# Substitutions in a nanobody against a response regulator

The starting design is a nanobody (VHH) with no reliably predicted position on its target, a response regulator from Phyllobacteriaceae. Every structure and binding effect described here comes from computation, and none has been measured.

Target sequence, possibly one domain of the protein: MRILLLEDEFLIAMDVEQLCRDNGAREVVTVKDLDEIEQDKVAENFDAAILDVMVSGTSTLGFARRIRAQRLPFIFASGYTDMDEVFQTFPGIPVVDKPYSGGDLIEALAAAISRLRGSGRV

Starting nanobody: EVQLVESGGGLVQPGGSLTLSCAASGSISSFKQVAWYRQAPGKKRELVAGILSSGYTYYMDSVKGRFTISRDNAKNSVYLQMNSLRAEDTAVYYCAAAEGLLGLDFYWGQGTLVTVSS

Computed backbone of the complex, before any changes:
């Protein structure tokens, strides 16, 4: 499984990359800036995504809409910021609050993947 | 060395029920994900249902409400309860298990045949 991680804090990204690999991910690609990504072809290159709500001062909600349209499973990982817009725009998408346990992050991601698998995707 | 053994397949009439079981040679609780797949003649193997170590369950749309996956650690087994069976459910059913929640490398059983016919 190849996972896209949007995270601009290096130590957090390193921890998440290791958690994903320890749980069976083949590769984690971490980006700090949405300009590094071909946003309309993400589902062609990745199996799932983990999104910080903000990276390098830019909201990821627009990007999240694009990958939702591509039917890519994803979760949000966020700090203690106001999440009302995320909940209103993405009802049913898991949001994992920082600081999180490694178990909580990986279970949320696995559940998001499984939900799309159960919706008729193999 | 881990081995998975399916049982409970057989011939059943439409509308009938069967319970499939999957037993592991080691502890079934050591797997982060256990799933049932099926393969009908001339078709690709397809996911039917799965259960995560957390207890989270998921199902393909065509079996929701009819099939129930469960795990019983005391009996070292995972079950697929199949109700309201239809001819389209005829397939070889495979138990599959993964050690990682994000891994796609499954250990596979040999399969058990389910035939739904009048």
């Amino acid at each position: 499984m190849r996972i896209l991680l949007l995270e601009d804090e290096f130590l957090i990204a390193m921890d998440v990359e290791q958690l994903c690999r320890d749980n069976g991910a083949r590769e984690v690609v971490t980006v700090k800036d949405l300009d590094e990504i071909e946003q309309d072809k993400v589902a062609e290159n990745f199996d799932a995504a983990i999104l910080d709500v903000m990276v390098s001062g830019t909201s990821t909600l627009g990007f999240a809409r694009r990958i939702r349209a591509q039917r890519l499973p994803f979760i949000f990982a966020s700090g203690y910021t106001d999440m009302d817009e995320v909940f209103q725009t993405f009802p049913g998408i898991p949001v994992v609050d920082k600081p999180y346990s490694g178990g909580d992050l990986i279970e949320a991601l696995a559940a998001a993947i499984s939900r799309l698998r159960g919706s008729g995707r193999v | 060395e881990v081995q998975l053994v399916e049982s409970g397949g057989g011939l059943v009439q439409p509308g009938g029920s069967l319970t499939l079981s999957c037993a592991a040679s080691g502890s079934i609780s050591s797997f982060k994900q256990v799933a049932w797949y099926r393969q009908a003649p001339g078709k690709k193997r397809e996911l039917v249902a799965g259960i995560l170590s957390s207890g989270y369950t998921y199902y393909m749309d065509s079996v929701k409400g009819r099939f129930t996956i469960s795990r019983d650690n005391a009996k070292n087994s995972v079950y697929l309860q199949m109700n309201s069976l239809r001819a389209e459910d005829t397939a070889v059913y495979y138990c599959a298990a993964a050690e990682g929640l994000l891994g796609l490398d499954f250990y596979w059983g040999q399969g058990t045949l389910v035939t739904v016919s009048s």

Numbering is sequential along each chain, with no antibody scheme. Each candidate is built from and compared with the parent sequence, the best design up to that point.

## Leu102 to Gln

Would a candidate changing Leu102 to Gln, in the binder's CDR3 loop, outcompete the parent sequence for the target?

Prediction: No, plausibly it would lose. An amide replaces a hydrophobic side chain, but neither design can be placed reliably, so contacts cannot explain the result. Leu102 stays.

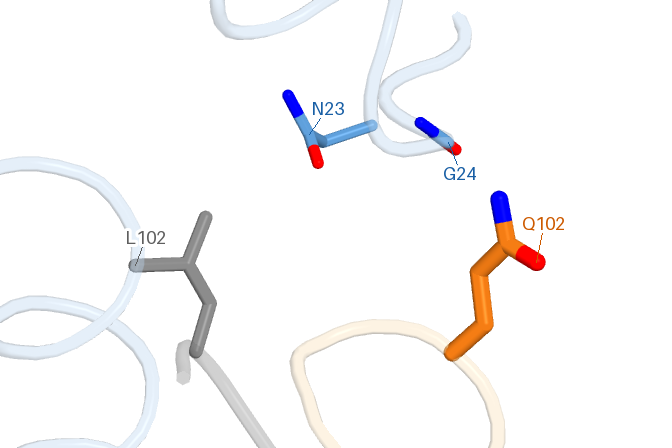
Leu102 to Gln near target Asn23 and Gly24, with the old binder laid onto the new pose, the old side chain gray, the new one orange and target residues blue. Dashes in these pictures mark polar contacts in a single prediction; the discussion ignores those that don't recur across predictions.

## Leu52 to Gly, Tyr56 to Lys and Leu102 to Phe

Would Leu52 to Gly and Tyr56 to Lys in CDR2, with Leu102 to Phe in CDR3, tighten or loosen the grip on the target?

Prediction: Loosen it. The binder's placement remains uncertain, and no single substitution can be blamed. All three are dropped.

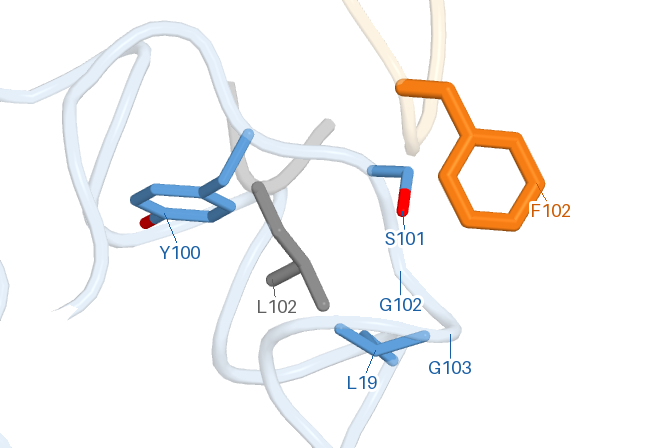
Leu102 to Phe, with the old binder laid onto the new pose, near target Leu19, Tyr100, Ser101, Gly102 and Gly103.

## Gly103 to Lys

How does predicted affinity change with Gly103 to Lys in CDR3?

Prediction: It rises. The previously unplaced binder now settles into a defined position, with Lys103 resting against target Gly24. Replacing glycine may restrict the loop's flexibility while adding contact surface, so the gain need not involve lysine's charge. This candidate becomes the parent sequence.

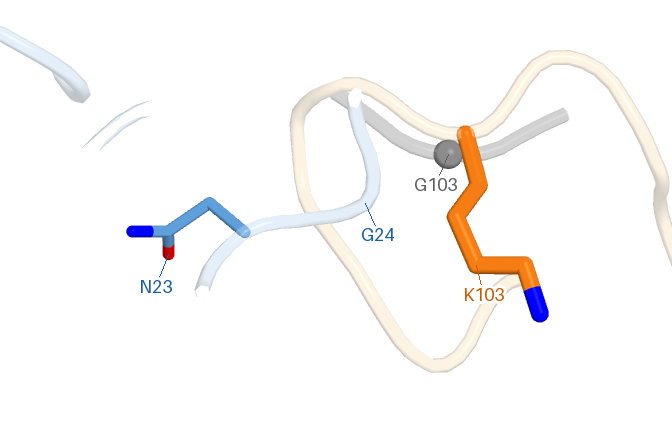
Gly103 to Lys beside target Asn23 and Gly24.

## Ser53 to Arg

Would one anticipate weaker binding than the parent sequence's after changing Ser53 to Arg in CDR2?

Prediction: Yes, weaker binding is anticipated. Ser53 only grazes target Glu107. Arginine could in principle pair with that acid, yet the candidate loses its defined position, perhaps because the long side chain fits poorly here. Ser53 is kept.

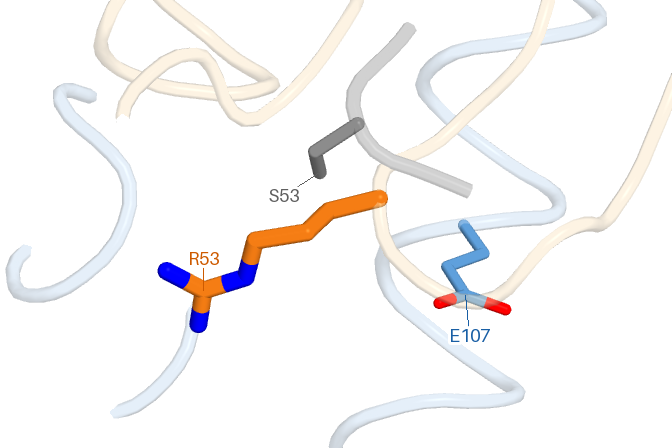
Ser53 to Arg beside target Glu107.

## Leu52 to Tyr

Does Leu52 to Tyr in CDR2 make this nanobody a better binder?

Prediction: No, it is expected to be a worse one. Leu52 lies against Ala110 on a target helix, whereas with tyrosine no dependable pose emerges. Alanine's small nonpolar surface probably suits leucine better than a larger ring with a polar tip. Leu52 remains.

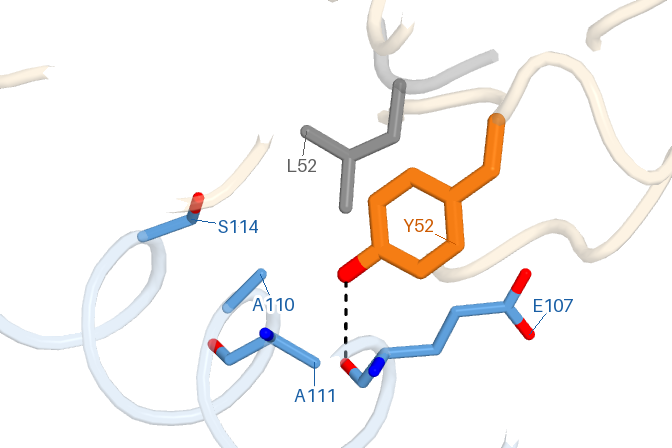
Leu52 to Tyr among target Glu107, Ala110, Ala111 and Ser114.

## Gly100 to Ile

Would a candidate changing Gly100 to Ile in CDR3 outcompete the parent sequence?

Prediction: No, it would plausibly lose. Gly100 brushes target Asn23, and with isoleucine the binder's placement becomes uncertain. A hydrophobic side chain that branches next to the backbone may be ill suited to this stretch of loop. The substitution is discarded.

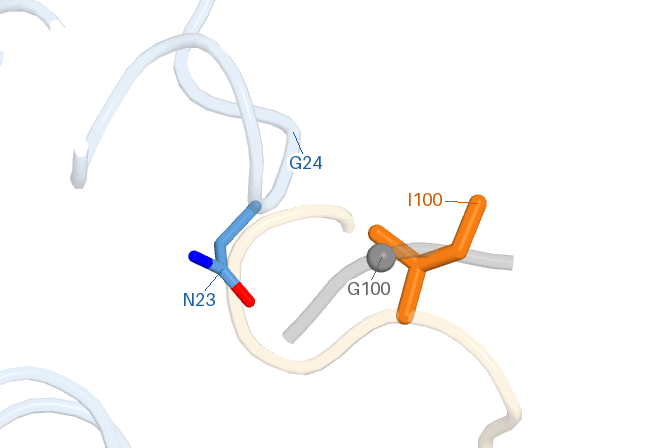
Gly100 to Ile near target Asn23 and Gly24.

## Gln33 to Trp, Ser54 to Asn and Lys103 to Asn

Would Gln33 to Trp in CDR1, Ser54 to Asn in CDR2 and Lys103 to Asn in CDR3 together tighten or loosen the grip?

Prediction: Loosen it greatly. In the parent sequence, Gln33 hydrogen-bonds to target Arg117, Ser54 hydrogen-bonds to target Glu107, and Lys103 leans on target Gly24. The candidate has no reliable pose. Because all three loops change at once, their contributions cannot be separated. None of the substitutions is kept.

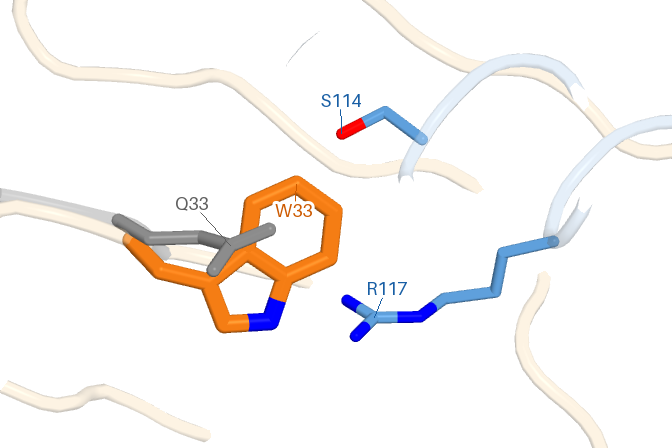
Gln33 to Trp, with the candidate laid onto the earlier design's pose, near target Ser114 and Arg117.

## Leu102 to Asn

What happens to predicted affinity on changing Leu102 to Asn in CDR3?

Prediction: It falls sharply. Leu102 nestles among target Met1, Cys20, Asn23, Ala25, Ile106 and Leu109, while its backbone hydrogen-bonds to the backbones of Met1 and Asn23. With asparagine, the binder cannot be placed with confidence. Leucine appears to anchor the loop in a mostly hydrophobic pocket where an amide would be costly to bury, which also fits the earlier glutamine result. Leu102 is retained.

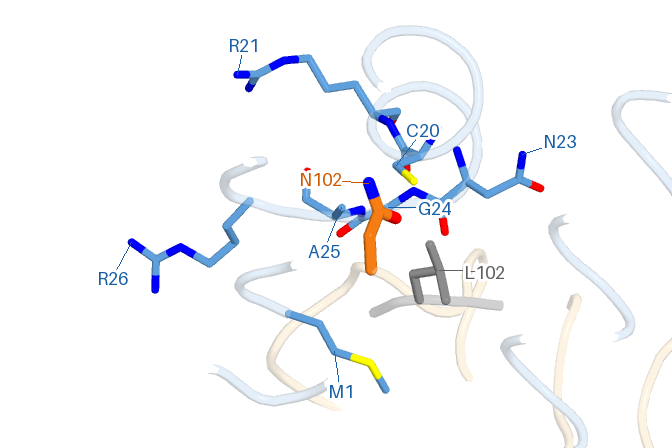
Leu102 to Asn, with the candidate laid onto the earlier design's pose, near target Met1 and Cys20 through Arg26.

## Gly100 to Glu

Would one anticipate a candidate changing Gly100 to Glu in CDR3 to bind less well than the parent sequence?

Prediction: No; one would anticipate much better binding. Where glycine skims target Asn23, Glu100 sits against target Gly24, and the binder shifts. In its framework, Tyr37 gains a hydrogen bond to the backbone of target Ser114 and contact with Gly118, while binder Leu47 meets Ser114. In exchange, binder Tyr56 gives up target Ala111 and its hydrogen bond to Arg115, and binder Leu102 leaves target Ile106.

Given isoleucine's result, simply adding a side chain seems insufficient. Flexible, water-compatible glutamate may allow a seating that engages the framework. This candidate becomes the parent sequence.

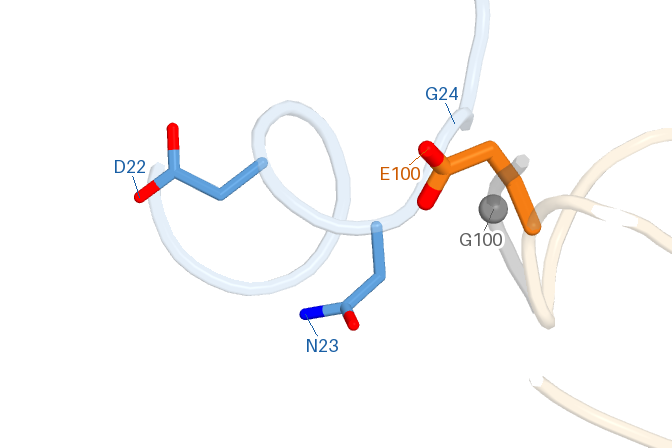
Gly100 to Glu beside target Asp22, Asn23 and Gly24.

## Leu104 to Phe

Does Leu104 to Phe in CDR3 make a better binder?

Prediction: No, a worse one is expected. Leu104 contacts target Met1 and Asp47, and its backbone hydrogen-bonds to target Arg117. Phenylalanine keeps Met1 but trades the others for target Ile113 and Ser114. Binder Leu47, Tyr56 and Tyr58 find new contacts, but Tyr37 loses its hold on target Ser114 and Gly118, and Tyr56 leaves target Glu107. The ring may disturb more than it adds, and Leu104 stays.

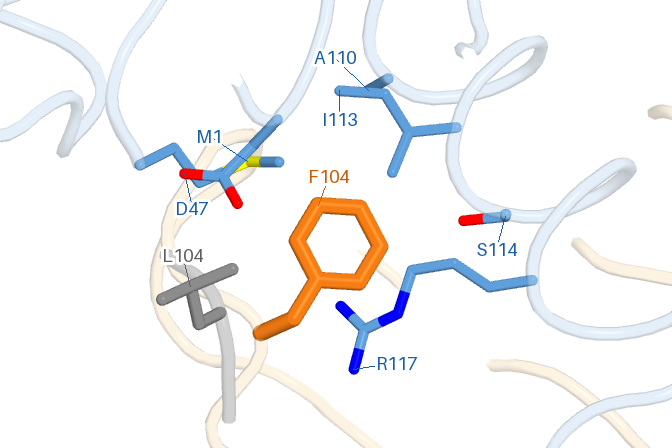
Leu104 to Phe among target Met1, Asp47, Ala110, Ile113, Ser114 and Arg117.

## Gln33 to Leu

Would a candidate changing Gln33 to Leu in CDR1 outcompete the parent sequence?

Prediction: Plausibly not; they look evenly matched. Gln33 now hydrogen-bonds to target Ser114, whereas leucine only grazes Ser114 and Ala110. Binder Leu102 gains target Ile106 but loses its backbone bond to Met1, binder Leu104 swaps target Asp47 for Ile113, and binder Leu47 leaves target Ser114. Gains and losses appear to cancel, and Gln33 is kept.

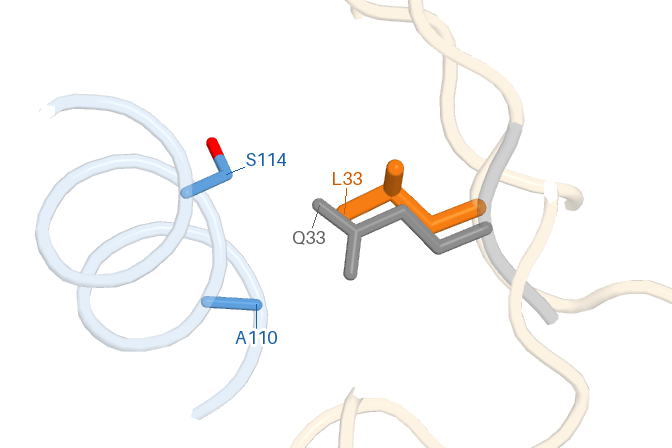
Gln33 to Leu near target Ala110 and Ser114.

## Asp105 to Thr

Would Asp105 to Thr in CDR3 tighten or loosen the grip on the target?

Prediction: Tighten it. Aspartate makes no consistent contact, and threonine only just reaches target Arg117, so the contacts do little to explain the gain. An effect on loop shape or overall charge is possible. Thr105 joins the parent sequence.

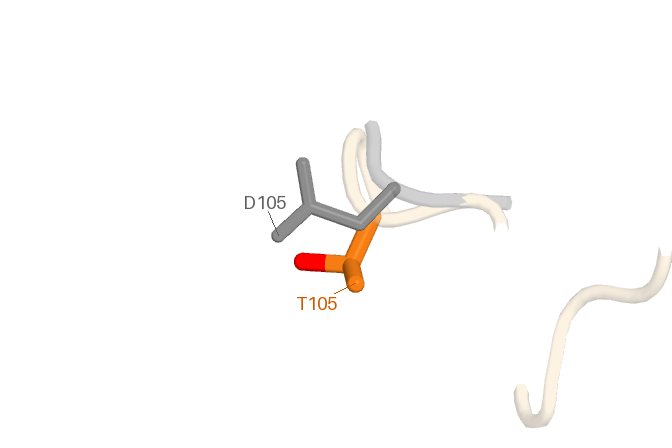
Asp105 to Thr, with no target residue close enough to be drawn.

## Gln33 to Phe

How does predicted affinity respond to Gln33 to Phe in CDR1?

Prediction: It falls steeply. Phenylalanine presses against target Ser114 but cannot reproduce glutamine's hydrogen bond to it. The backbone bond between binder Leu101 and target Asn23 also disappears, suggesting that a bulky ring here disturbs the seating of CDR3. The parent sequence stands.

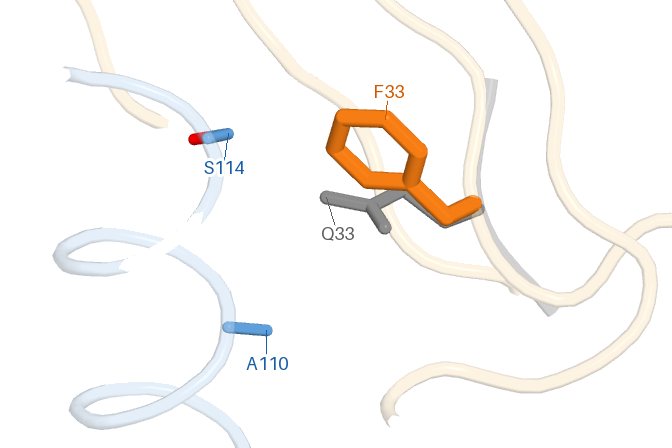
Gln33 to Phe near target Ala110 and Ser114.

## Gln33 to Leu in the presence of Thr105

With Thr105 now in the binder, would one anticipate weaker binding from Gln33 to Leu?

Prediction: Yes, weaker binding is anticipated. Leucine again trades the hydrogen bond to target Ser114 for glancing contact with Ser114 and Ala110, and binder Leu104 gains target Ile113. This time, binder Leu101 loses its backbone bond to target Asn23, while target Arg117 loses its bond to the binder's Lys103 backbone and its contact with Phe106. The cost of this substitution seems to depend on the surrounding sequence. Gln33 stays.

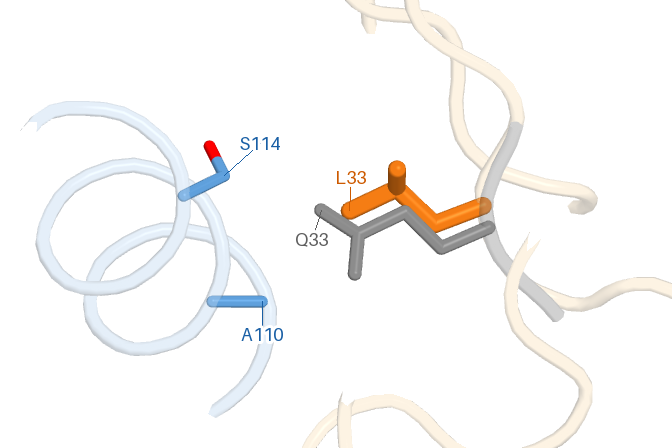
Gln33 to Leu beside target Ala110 and Ser114.

## Tyr56 to His

Does Tyr56 to His in CDR2 improve the binder?

Prediction: No, it is expected to bind less well. Tyrosine lies against target Glu107, which the smaller histidine hardly reaches. Binder Leu102 gains target Ile106, but binder Leu101 loses its backbone bond to target Asn23. The larger ring probably supports CDR2 better against the helix, and Tyr56 is retained.

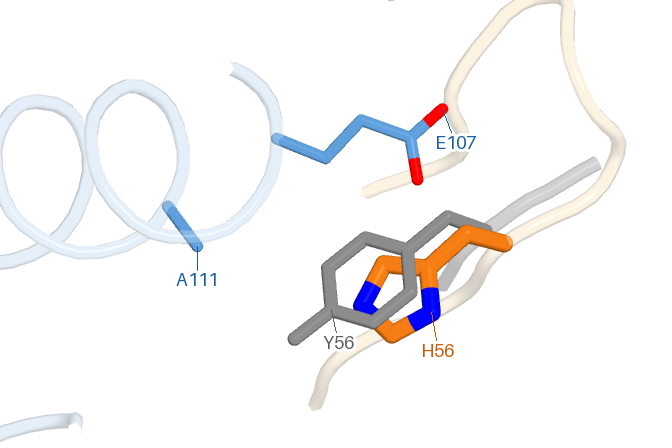
Tyr56 to His near target Glu107 and Ala111.

## Gln33 to Leu, Glu99 to Pro and Lys103 to Val

Would a candidate combining Gln33 to Leu in CDR1 with Glu99 to Pro and Lys103 to Val in CDR3 outcompete the parent sequence?

Prediction: Yes, plausibly it would. Val103 keeps the backbone hydrogen bond that Lys103 makes to target Arg117 and adds contact with target Gly24, while binder Leu102 regains target Ile106. Leu33 gives up the hydrogen bond to target Ser114, merely brushing it and Ala110. Neither glutamate nor proline at binder position 99 makes lasting contact.

Proline and valine may stiffen CDR3 in a useful shape, but neither is tested alone, so the credit belongs to the combination. All three are carried forward.

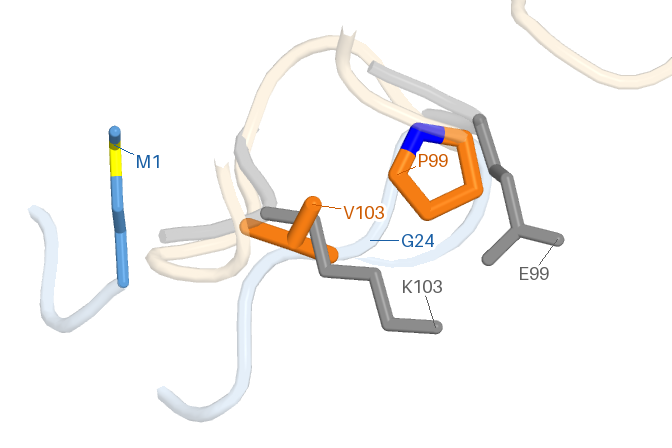
Lys103 to Val and Glu99 to Pro, with target Met1 and Gly24.

## The resulting design

The best design overall carries Gln33 to Leu, Glu99 to Pro, Gly100 to Glu, Gly103 to Val and Asp105 to Thr. It is predicted to bind far better than the starting design, with a confidently modelled interface.

Final nanobody: EVQLVESGGGLVQPGGSLTLSCAASGSISSFKLVAWYRQAPGKKRELVAGILSSGYTYYMDSVKGRFTISRDNAKNSVYLQMNSLRAEDTAVYYCAAAPELLVLTFYWGQGTLVTVSS

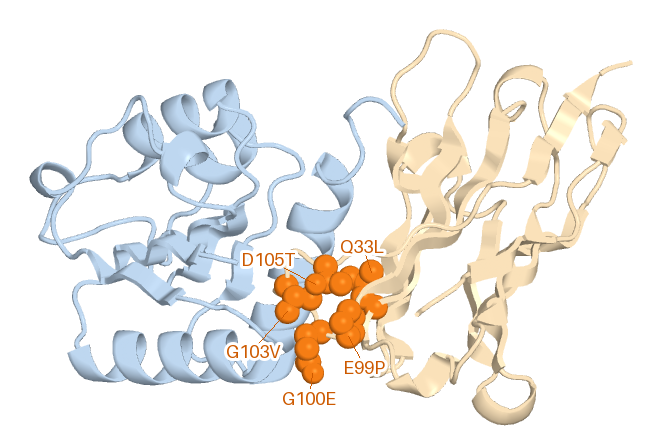
The whole final complex, with the target pale blue, the binder pale orange and side chains that differ from the start as orange spheres.

## What does this target want from a binder?

The predictions favor a CDR3 that places Leu102 in the largely hydrophobic pocket around target Met1, Cys20, Ala25, Ile106 and Leu109. Backbone hydrogen bonds from binder residues 101 to 103 secure it to target Met1, Asn23 and Arg117. Around this anchor, the favored binder residues are glutamate at 100, leucine at 104 and threonine at 105. At 103, lysine is preferred to glycine, and valine does well together with Pro99 and Leu33.

Along the target helix, the modelled interface uses aliphatic Leu52 against target Ala110, with small, polar Ser54 and aromatic Tyr56 at target Glu107. Binder Tyr37 and Tyr58 hydrogen-bond to target Ser114, and framework Arg45, Leu47 and Trp108 extend the contact toward target Gly118.

The predictions disfavor amides at binder position 102, aromatic rings at 33, 52 and 104, arginine at 53, histidine at 56 and isoleucine at 100. They favor preserving the CDR3 backbone bonds, whose loss repeatedly accompanies weaker predicted binding.